# Reading a minibinder interface, side chain by side chain

The target is an MI domain-containing protein from rosids, or possibly one domain of it.

Target sequence: MAKGFSRVDQDAFKGGSDRIGGDLPRYKKDTVTIIQEYFLSDDILELIRSLENLGSLEYNSVFLKKLITLAMDRKNKEKEMASVLLSALHMEMFSTEDFINGFIMLLEST

Starting binder sequence: MRIKFAKRPFFRIIRKELKKVAKVNPEVASLLKEFEKFIKKYYKQYPNENNDDEEISDEIKKEMKSLLKKIAKALKKHRREVARRQ

Predicted starting complex, target first:
């Protein structure tokens, strides 16, 4: 049977990880957009829906680090919005361990 | 690193979890005491929450990171112990 033809060639032809999970650079780019839209809309539920649609629960700590990093350079309004969002994410989606690991990653980045 | 806006929800979330687990886990109860001492030290050193330009010292970051790693390990150990008994 001619099954072997598609696996190797298709991976090579796709040339990347456009749709493949575990692509950290794409996740970071997409979450920047999601966070920037949240700072404009103040819509926690929409942010949660967008994040669930990414489906990359392995990167919850990365999201937390990115959220805090982006808010560090914002005004007090957005900082307060980020603080409220941290609590909402813990209630709805992220474990306490995700929070601890995200903060450890933040402290290691310099 | 200007992280003051994030530390309050962060400290609250971790303290709440540690208090819950400490009721049944003496190792975590000891870590809760360490964490509360660190929080008091933090606020003594950084009492002005409105100073956005104030950066947390490397010493405080190192202490926070070390303590958080201990807490993460203890909570993971506790969850494994609870799962084993069910």
């Amino acid at each position: 049977m001619a099954k072997g033809f598609s696996r190797v060639d298709q991976d090579a032809f796709k040339g990347g990880s456009d749709r493949i999970g575990g692509d950290l650079p794409r996740y970071k780019k997409d979450t920047v957009t999601i966070i920037q839209e949240y700072f404009l809309s103040d819509d926690i539920l929409e942010l949660i829906r967008s994040l669930e649609n990414l489906g990359s629960l392995e990167y919850n700590s990365v999201f937390l680090k990115k959220l805090i990093t982006l808010a560090m350079d914002r005004k007090n309004k957005e900082k307060e919005m980020a603080s409220v969002l941290l609590s909402a994410l813990h209630m709805e989606m992220f474990s306490t361990e995700d929070f601890i690991n995200g903060f450890i990653m933040l402290l290691e980045s310099t | 690193m200007r992280i003051k806006f994030a530390k309050r929800p962060f400290f609250r979330i971790i303290r709440k979890e540690l208090k819950k687990v400490a009721k049944v886990n003496p190792e975590v109860a000891s870590l809760l005491k360490e964490f509360e001492k660190f929080i008091k030290k933090y606020y003594k050193q950084y009492p002005n929450e409105n100073n956005d330009d104030e950066e947390i010292s490397d010493e405080i970051k190192k202490e926070m990171k070390s303590l958080l790693k201990k807490i993460a390990k203890a909570l993971k150990k506790h969850r494994r112990e609870v799962a084993r008994r069910q």

Every structure and outcome here reflects how a prediction model sees the interface, and none comes from an experiment.

## 1. F5->H

The binder's F5, in helix 1, lies against the target's I68, A71, M72, K79 and A82. What happens when its ring becomes a smaller, more polar histidine?

The mutant scores about level with the starting design, which remains the current lead. H5 keeps only K79, while the binder's F10 picks up the target's I68 and L86, and its K61 forms a hydrogen bond to the target's T110. These adjustments may offset the lost packing.

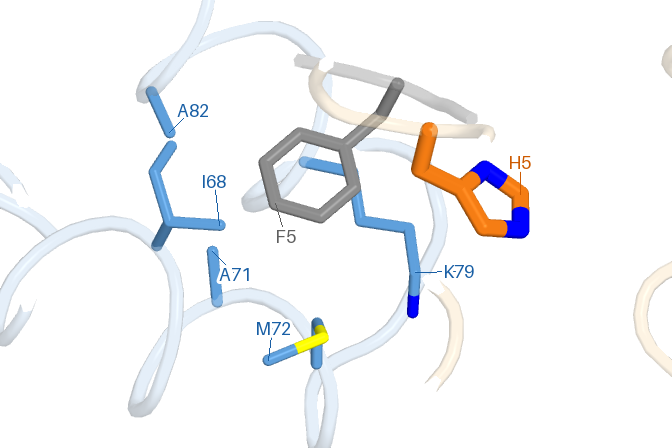
F5->H beside the target's I68, A71, M72, K79 and A82, with the old side chain gray, the new one orange and target residues blue. Dashes in these pictures mark polar contacts in a single prediction; the text counts only contacts that most of the models share.

## 2. K65->L

In helix 3, the binder's K65 rests on the target's L107 and E108. How does an uncharged leucine fare between a hydrophobic neighbor and an acidic one?

The modelled interface improves, and this mutant becomes the current lead. L65 keeps both neighbors and adds the target's I104, while the binder's K61 gains a hydrogen bond to T110. Leucine probably suits the nonpolar surface of I104 and L107 better than a flexible, charged lysine does.

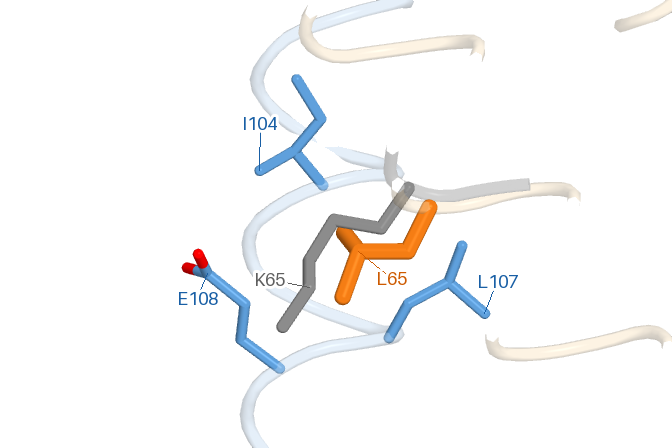
K65->L with the target's I104, L107 and E108.

## 3. A72->F

The binder's A72, also in helix 3, only grazes the target's I100, N101 and I104. What does a much larger phenylalanine do here?

The prediction hardly moves, so alanine stays. F72 settles against the target's E97, I100 and N101. That patch is partly polar, which may leave a hydrophobic ring little to gain from covering it.

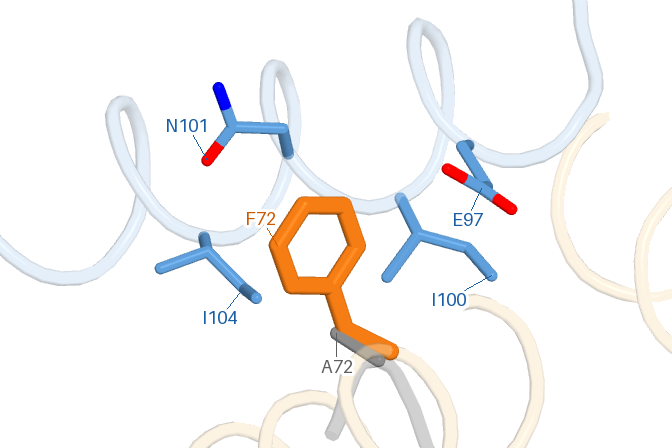
A72->F among the target's E97, I100, N101 and I104.

## 4. E17->D

E17, in the binder's helix 1, touches the target's T96. Does it matter if the acid is shortened by a carbon?

Predicted binding is about the same, and the change is set aside. D17 still reaches T96, so the extra length seems unnecessary. Elsewhere, the target's E97 gains packing from the binder's L75 and a backbone hydrogen bond with its K76, without evident benefit.

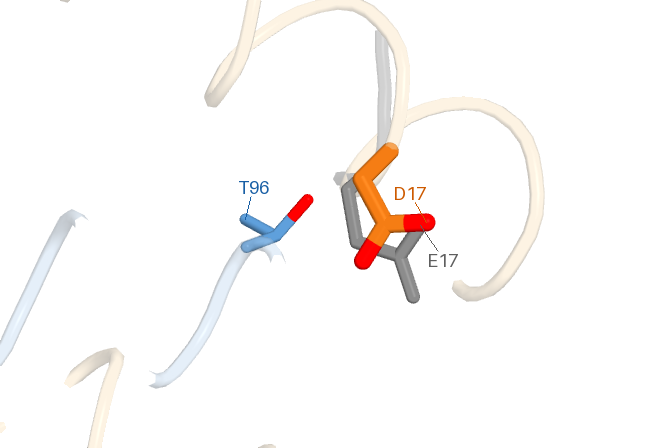
E17->D next to the target's T96.

## 5. R79->G

The binder's R79, in helix 3, forms a salt bridge with the target's E97. What follows when glycine removes the side chain altogether?

The mutant ties with the current lead, which keeps its arginine. G79 makes no lasting contact with the target. Salt bridges open to water often contribute little, because water solvates the separated charges well, and that may be the case here.

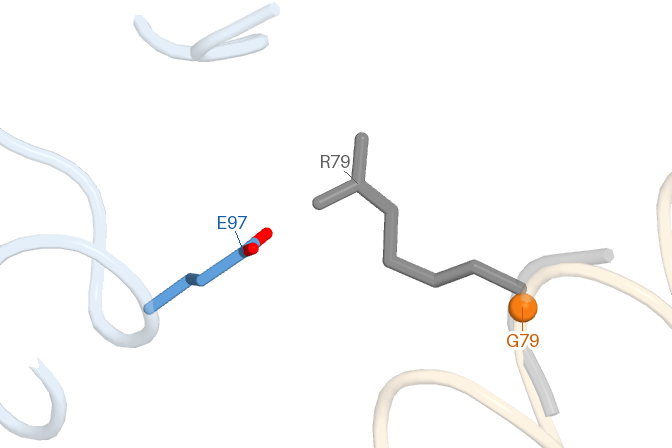
R79->G with the target's E97.

## 6. I3->L

In the binder's opening loop, I3 brushes the target's I68, M72, L106 and L107. Leucine is the same size but branches farther from the backbone, so does the shape register?

The two designs come out roughly even, and isoleucine is retained. L3 lies against the target's F103, apparently exchanging one modest hydrophobic arrangement for another of similar value.

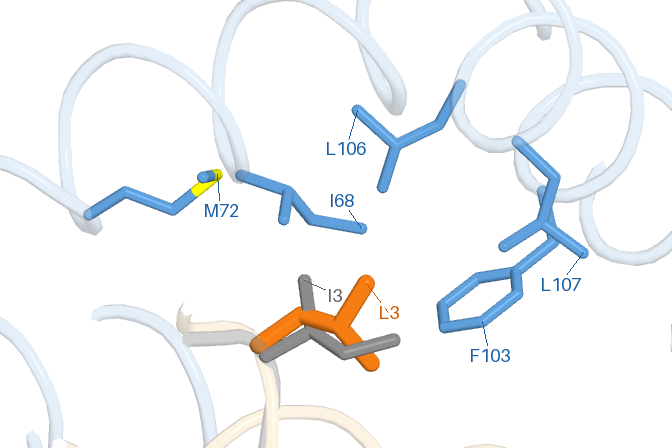
I3->L amid the target's I68, M72, F103, L106 and L107.

## 7. I14->V

I14, in the binder's helix 1, sits against the target's I100. What is the effect of trimming it to valine?

This mutant is predicted to bind better and takes over as the current lead, with L65 carried along. V14 still touches I100, and the binder's F10 now reaches the target's F99 and I100. A plausible reading is that the smaller side chain lets the ring a helical turn away settle more fully onto the hydrophobic surface.

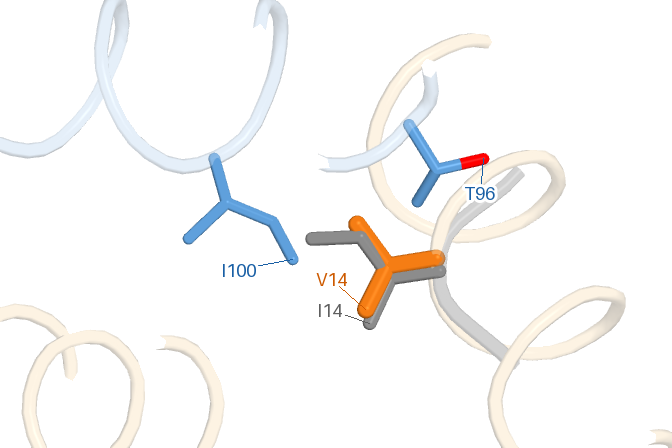
I14->V near the target's T96 and I100.

## 8. D52->L

The binder's loop residue D52 leans on the target's K79 and forms a salt bridge with it. How does leucine compare, with no charge to offer?

The modelled interface is about as good as before, and D52 stays. L52 contacts the target's N76 and K79, while the binder's D53 takes up the salt bridge and its M64 meets the target's F103. The neighboring acid may be covering for the one removed.

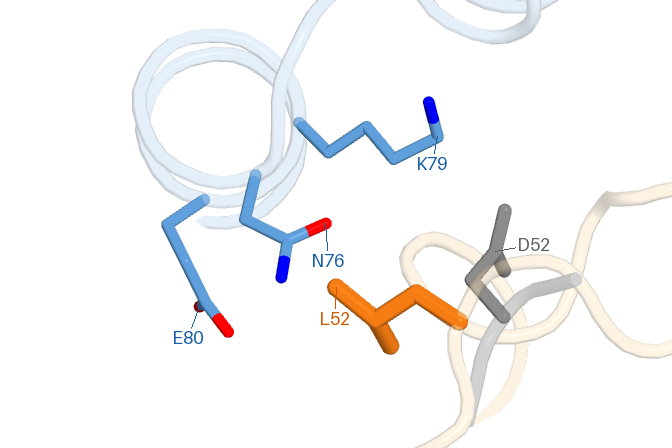
D52->L with the target's N76, K79 and E80.

## 9. R12->H

From helix 1, the binder's R12 makes a hydrogen bond to the target's S87. What happens with the shorter histidine in its place?

The prediction is essentially unchanged, and so is the current lead. H12 has no persistent partner on the target. The hydrogen bond therefore seems to be worth little, perhaps because water can satisfy the serine equally well.

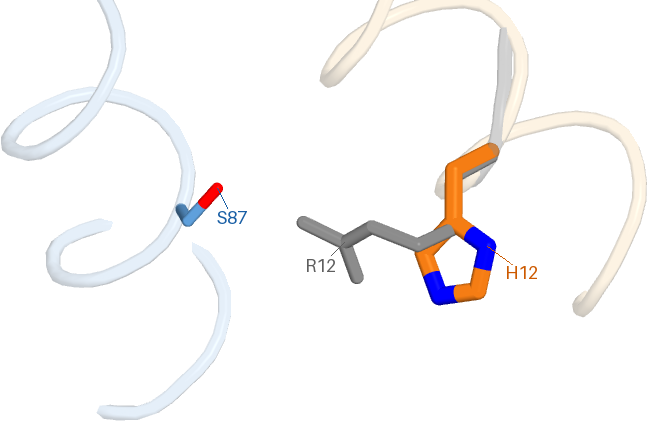
R12->H beside the target's S87.

## 10. K61->E

K61, in the binder's helix 3, lies along the target's L107 and donates a hydrogen bond to the backbone of T110. What does reversing its charge do?

The mutant finishes neither ahead nor behind, and lysine is kept. E61 loses the hydrogen bond but stays on L107, presumably through the carbon stem that both side chains have. The binder's M1 and M64 also gain contacts with the target's M72 and F103, respectively.

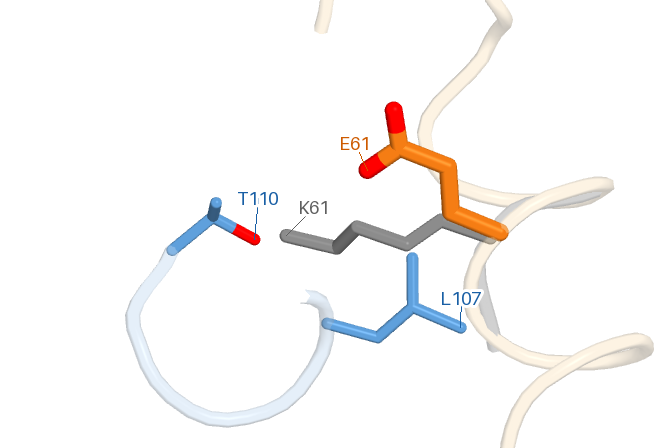
K61->E with the target's L107 and T110.

## 11. K7->L

The binder's K7, in helix 1, has no consistent contact with the target. Does a leucine at this position make any difference?

The change is predicted to strengthen binding, and it joins V14 and L65 in the current lead. L7 reaches the target's F103, and the binder's D53 gains a salt bridge to the target's K79. The likely benefit is that leucine shields more of the aromatic ring from water, extending the hydrophobic interface through a previously idle position.

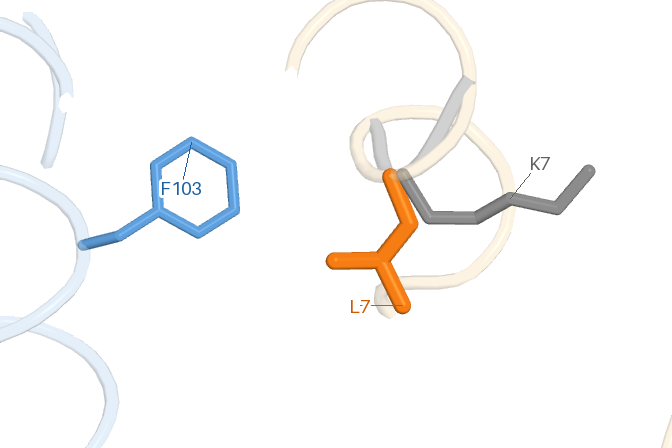
K7->L and the target's F103.

## 12. D52->E

In the current lead, the binder's loop residue D52 rests against the target's K79. What comes of lengthening it while keeping the charge?

The result is a near tie, so the change is not carried forward. E52 touches K79 as well, but the binder's D53 loses its salt bridge. Tolerating that loss hints that the gain from L7 owes more to F103 than to the accompanying charge pair.

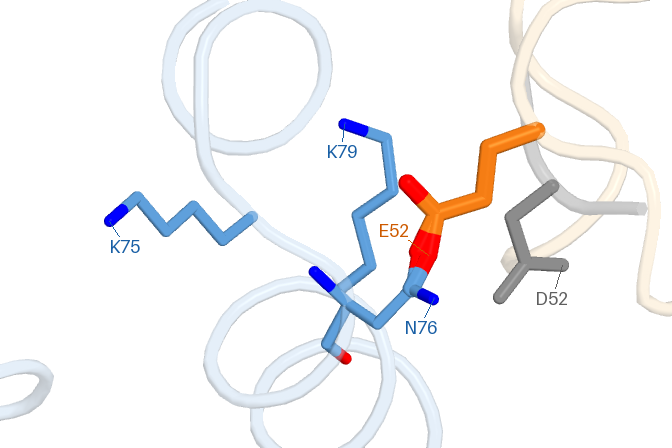
D52->E near the target's K75, N76 and K79.

## 13. P9->F

P9, in the binder's helix 1, contacts the target's S83 and L86. How does the interface respond when a compact proline gives way to phenylalanine?

Predicted binding holds steady, and proline remains. F9 spreads over the target's L86, S87, H90 and F99, and the binder's K69 gains packing with E108. However, the binder's F5, A6 and R12 lose their respective contacts with A82, F103 and S87. The ring seems to gain ground at its neighbors' expense.

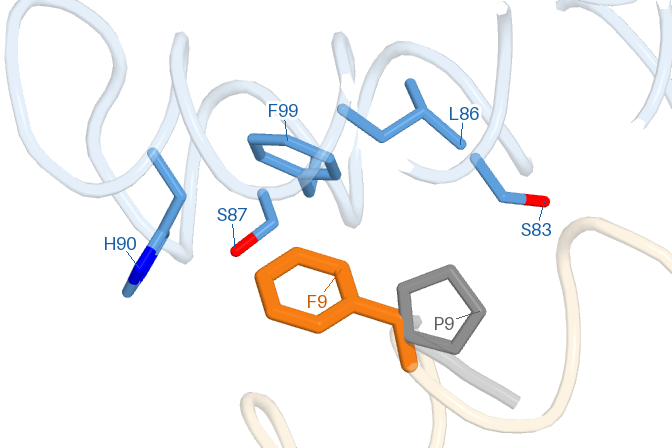
P9->F among the target's S83, L86, S87, H90 and F99.

## 14. F10->L

The binder's F10, in helix 1, nestles against the target's F99, I100 and F103. What if leucine replaces the aromatic ring?

The mutant scores on a par with the current lead, which retains F10. L10 holds only F103. The binder's L68 picks up I100, its P9 leaves S83, and its D52 comes near the like-charged E80 of the target. Coverage of I100 from helix 3 may help explain why a smaller hydrophobic residue suffices.

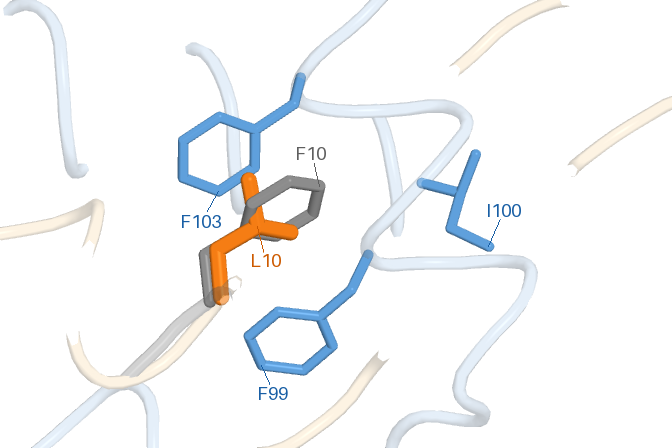
F10->L with the target's F99, I100 and F103.

## 15. K61->Q

Back in helix 3, the binder's K61 still touches the target's L107 and hydrogen bonds to T110. Where does a neutral glutamine leave the design?

It ends up in much the same place, and the change is dropped. Q61 keeps L107 without the hydrogen bond, and the binder's M1 also reaches L107. Since positive, negative and neutral side chains all fare alike, charge appears unimportant at this position.

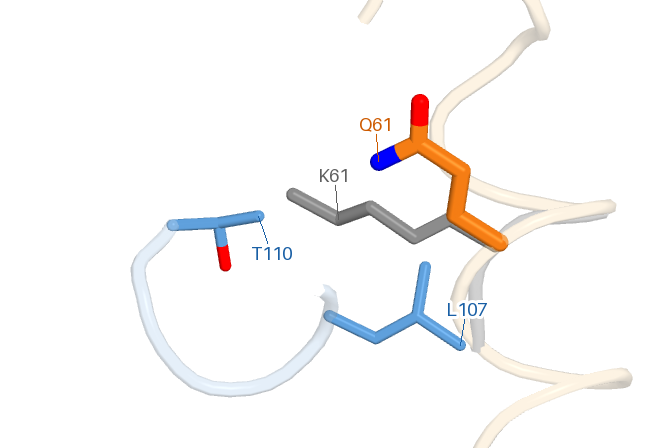
K61->Q beside the target's L107 and T110.

## 16. A72->R

The binder's small A72, in helix 3, makes only glancing contact with the target's I100, N101 and I104. What does arginine bring, with its long stem and charged tip?

The prediction shows no real difference, and alanine stays. R72 lies across I100 and I104 and hydrogen bonds to N101. The chemistry looks well matched, so the contacts alone do not explain the tie.

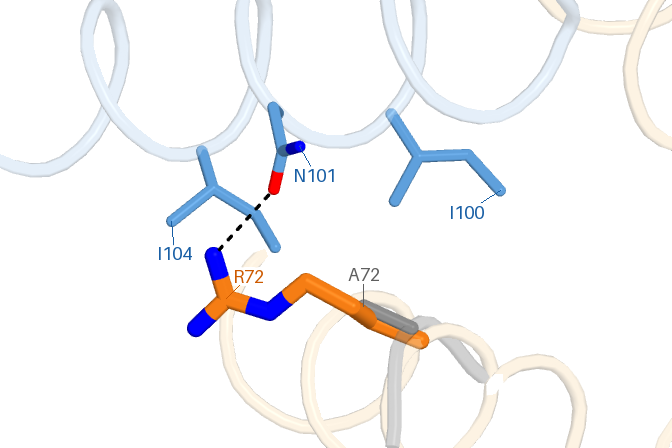
A72->R with the target's I100, N101 and I104.

## 17. L65->H

L65, in the binder's helix 3, covers the target's I104, L107 and E108. How does histidine do in the same spot?

It performs about as well in the prediction, and the current lead keeps leucine. H65 gives up I104, stays on L107 and E108, and adds a hydrogen bond to E108. The binder's R2 gains a hydrogen bond to the backbone of the target's M72, while its K61 loses the one to T110. Polar bonding may compensate for the lost packing, or both leucine and histidine may benefit from being more compact and less charged than lysine.

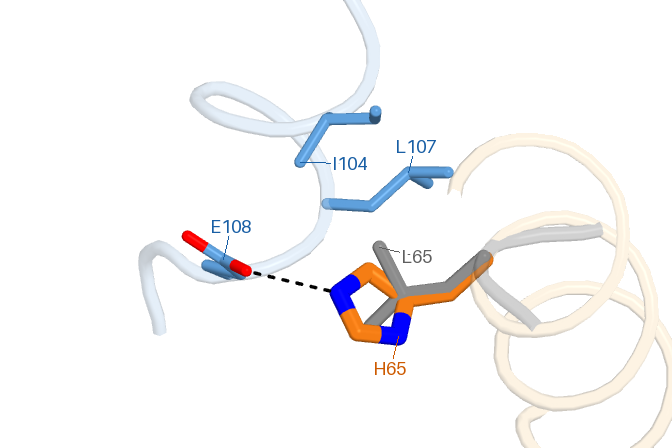
L65->H against the target's I104, L107 and E108.

## 18. M1->H

At the tip of the binder's opening loop, M1 touches the target's M72, L106 and T110. What happens when this flexible chain becomes a histidine ring?

The mutant scores about even, and methionine is kept. H1 holds M72 and T110 but loses L106. The binder's F5, I13 and D53 also lose their respective links to the target's A82, T96 and K79, which suggests that these contacts are peripheral.

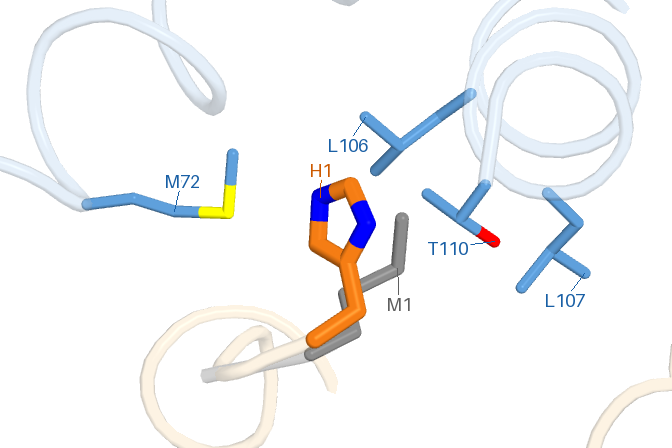
M1->H near the target's M72, L106, L107 and T110.

## The best design and what this target wants

The best design of the series carries K7->L + I14->V + K65->L. It scores far above the starting design, and its interface is predicted with confidence.

Final binder sequence: MRIKFALRPFFRIVRKELKKVAKVNPEVASLLKEFEKFIKKYYKQYPNENNDDEEISDEIKKEMLSLLKKIAKALKKHRREVARRQ

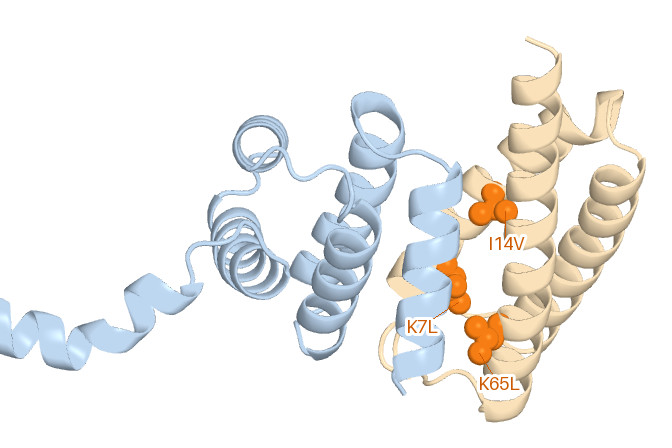
The whole final complex, with the target pale blue, the binder pale orange and the side chains from K7->L + I14->V + K65->L as orange spheres.

The predictions favor a binder that covers the target's hydrophobic helix face of F99, I100, F103, I104 and L107. In the binder's helix 1, that means leucine at 7 against F103, a compact valine at 14 against I100, and a hydrophobic residue at 10, where phenylalanine and leucine both serve. In helix 3, position 65 favors leucine over lysine, with histidine a comparable alternative. The binder's A6, I13, M64, L68 and K69 also line this face, though no mutant tests them.

Around that core, the predictions are permissive. The binder's positions 1, 3 and 5, near the target's M72, each accept a substitution, and the polar contacts from positions 12, 52, 61 and 79 can be given up one at a time.

The predictions argue against lysine at binder positions 7 and 65, and against the extra bulk of isoleucine at 14. They also give no reason to enlarge positions 9 or 72 merely to add contacts. What they reward is a nonpolar side chain of fitting size, placed where it meets the target's hydrophobic face.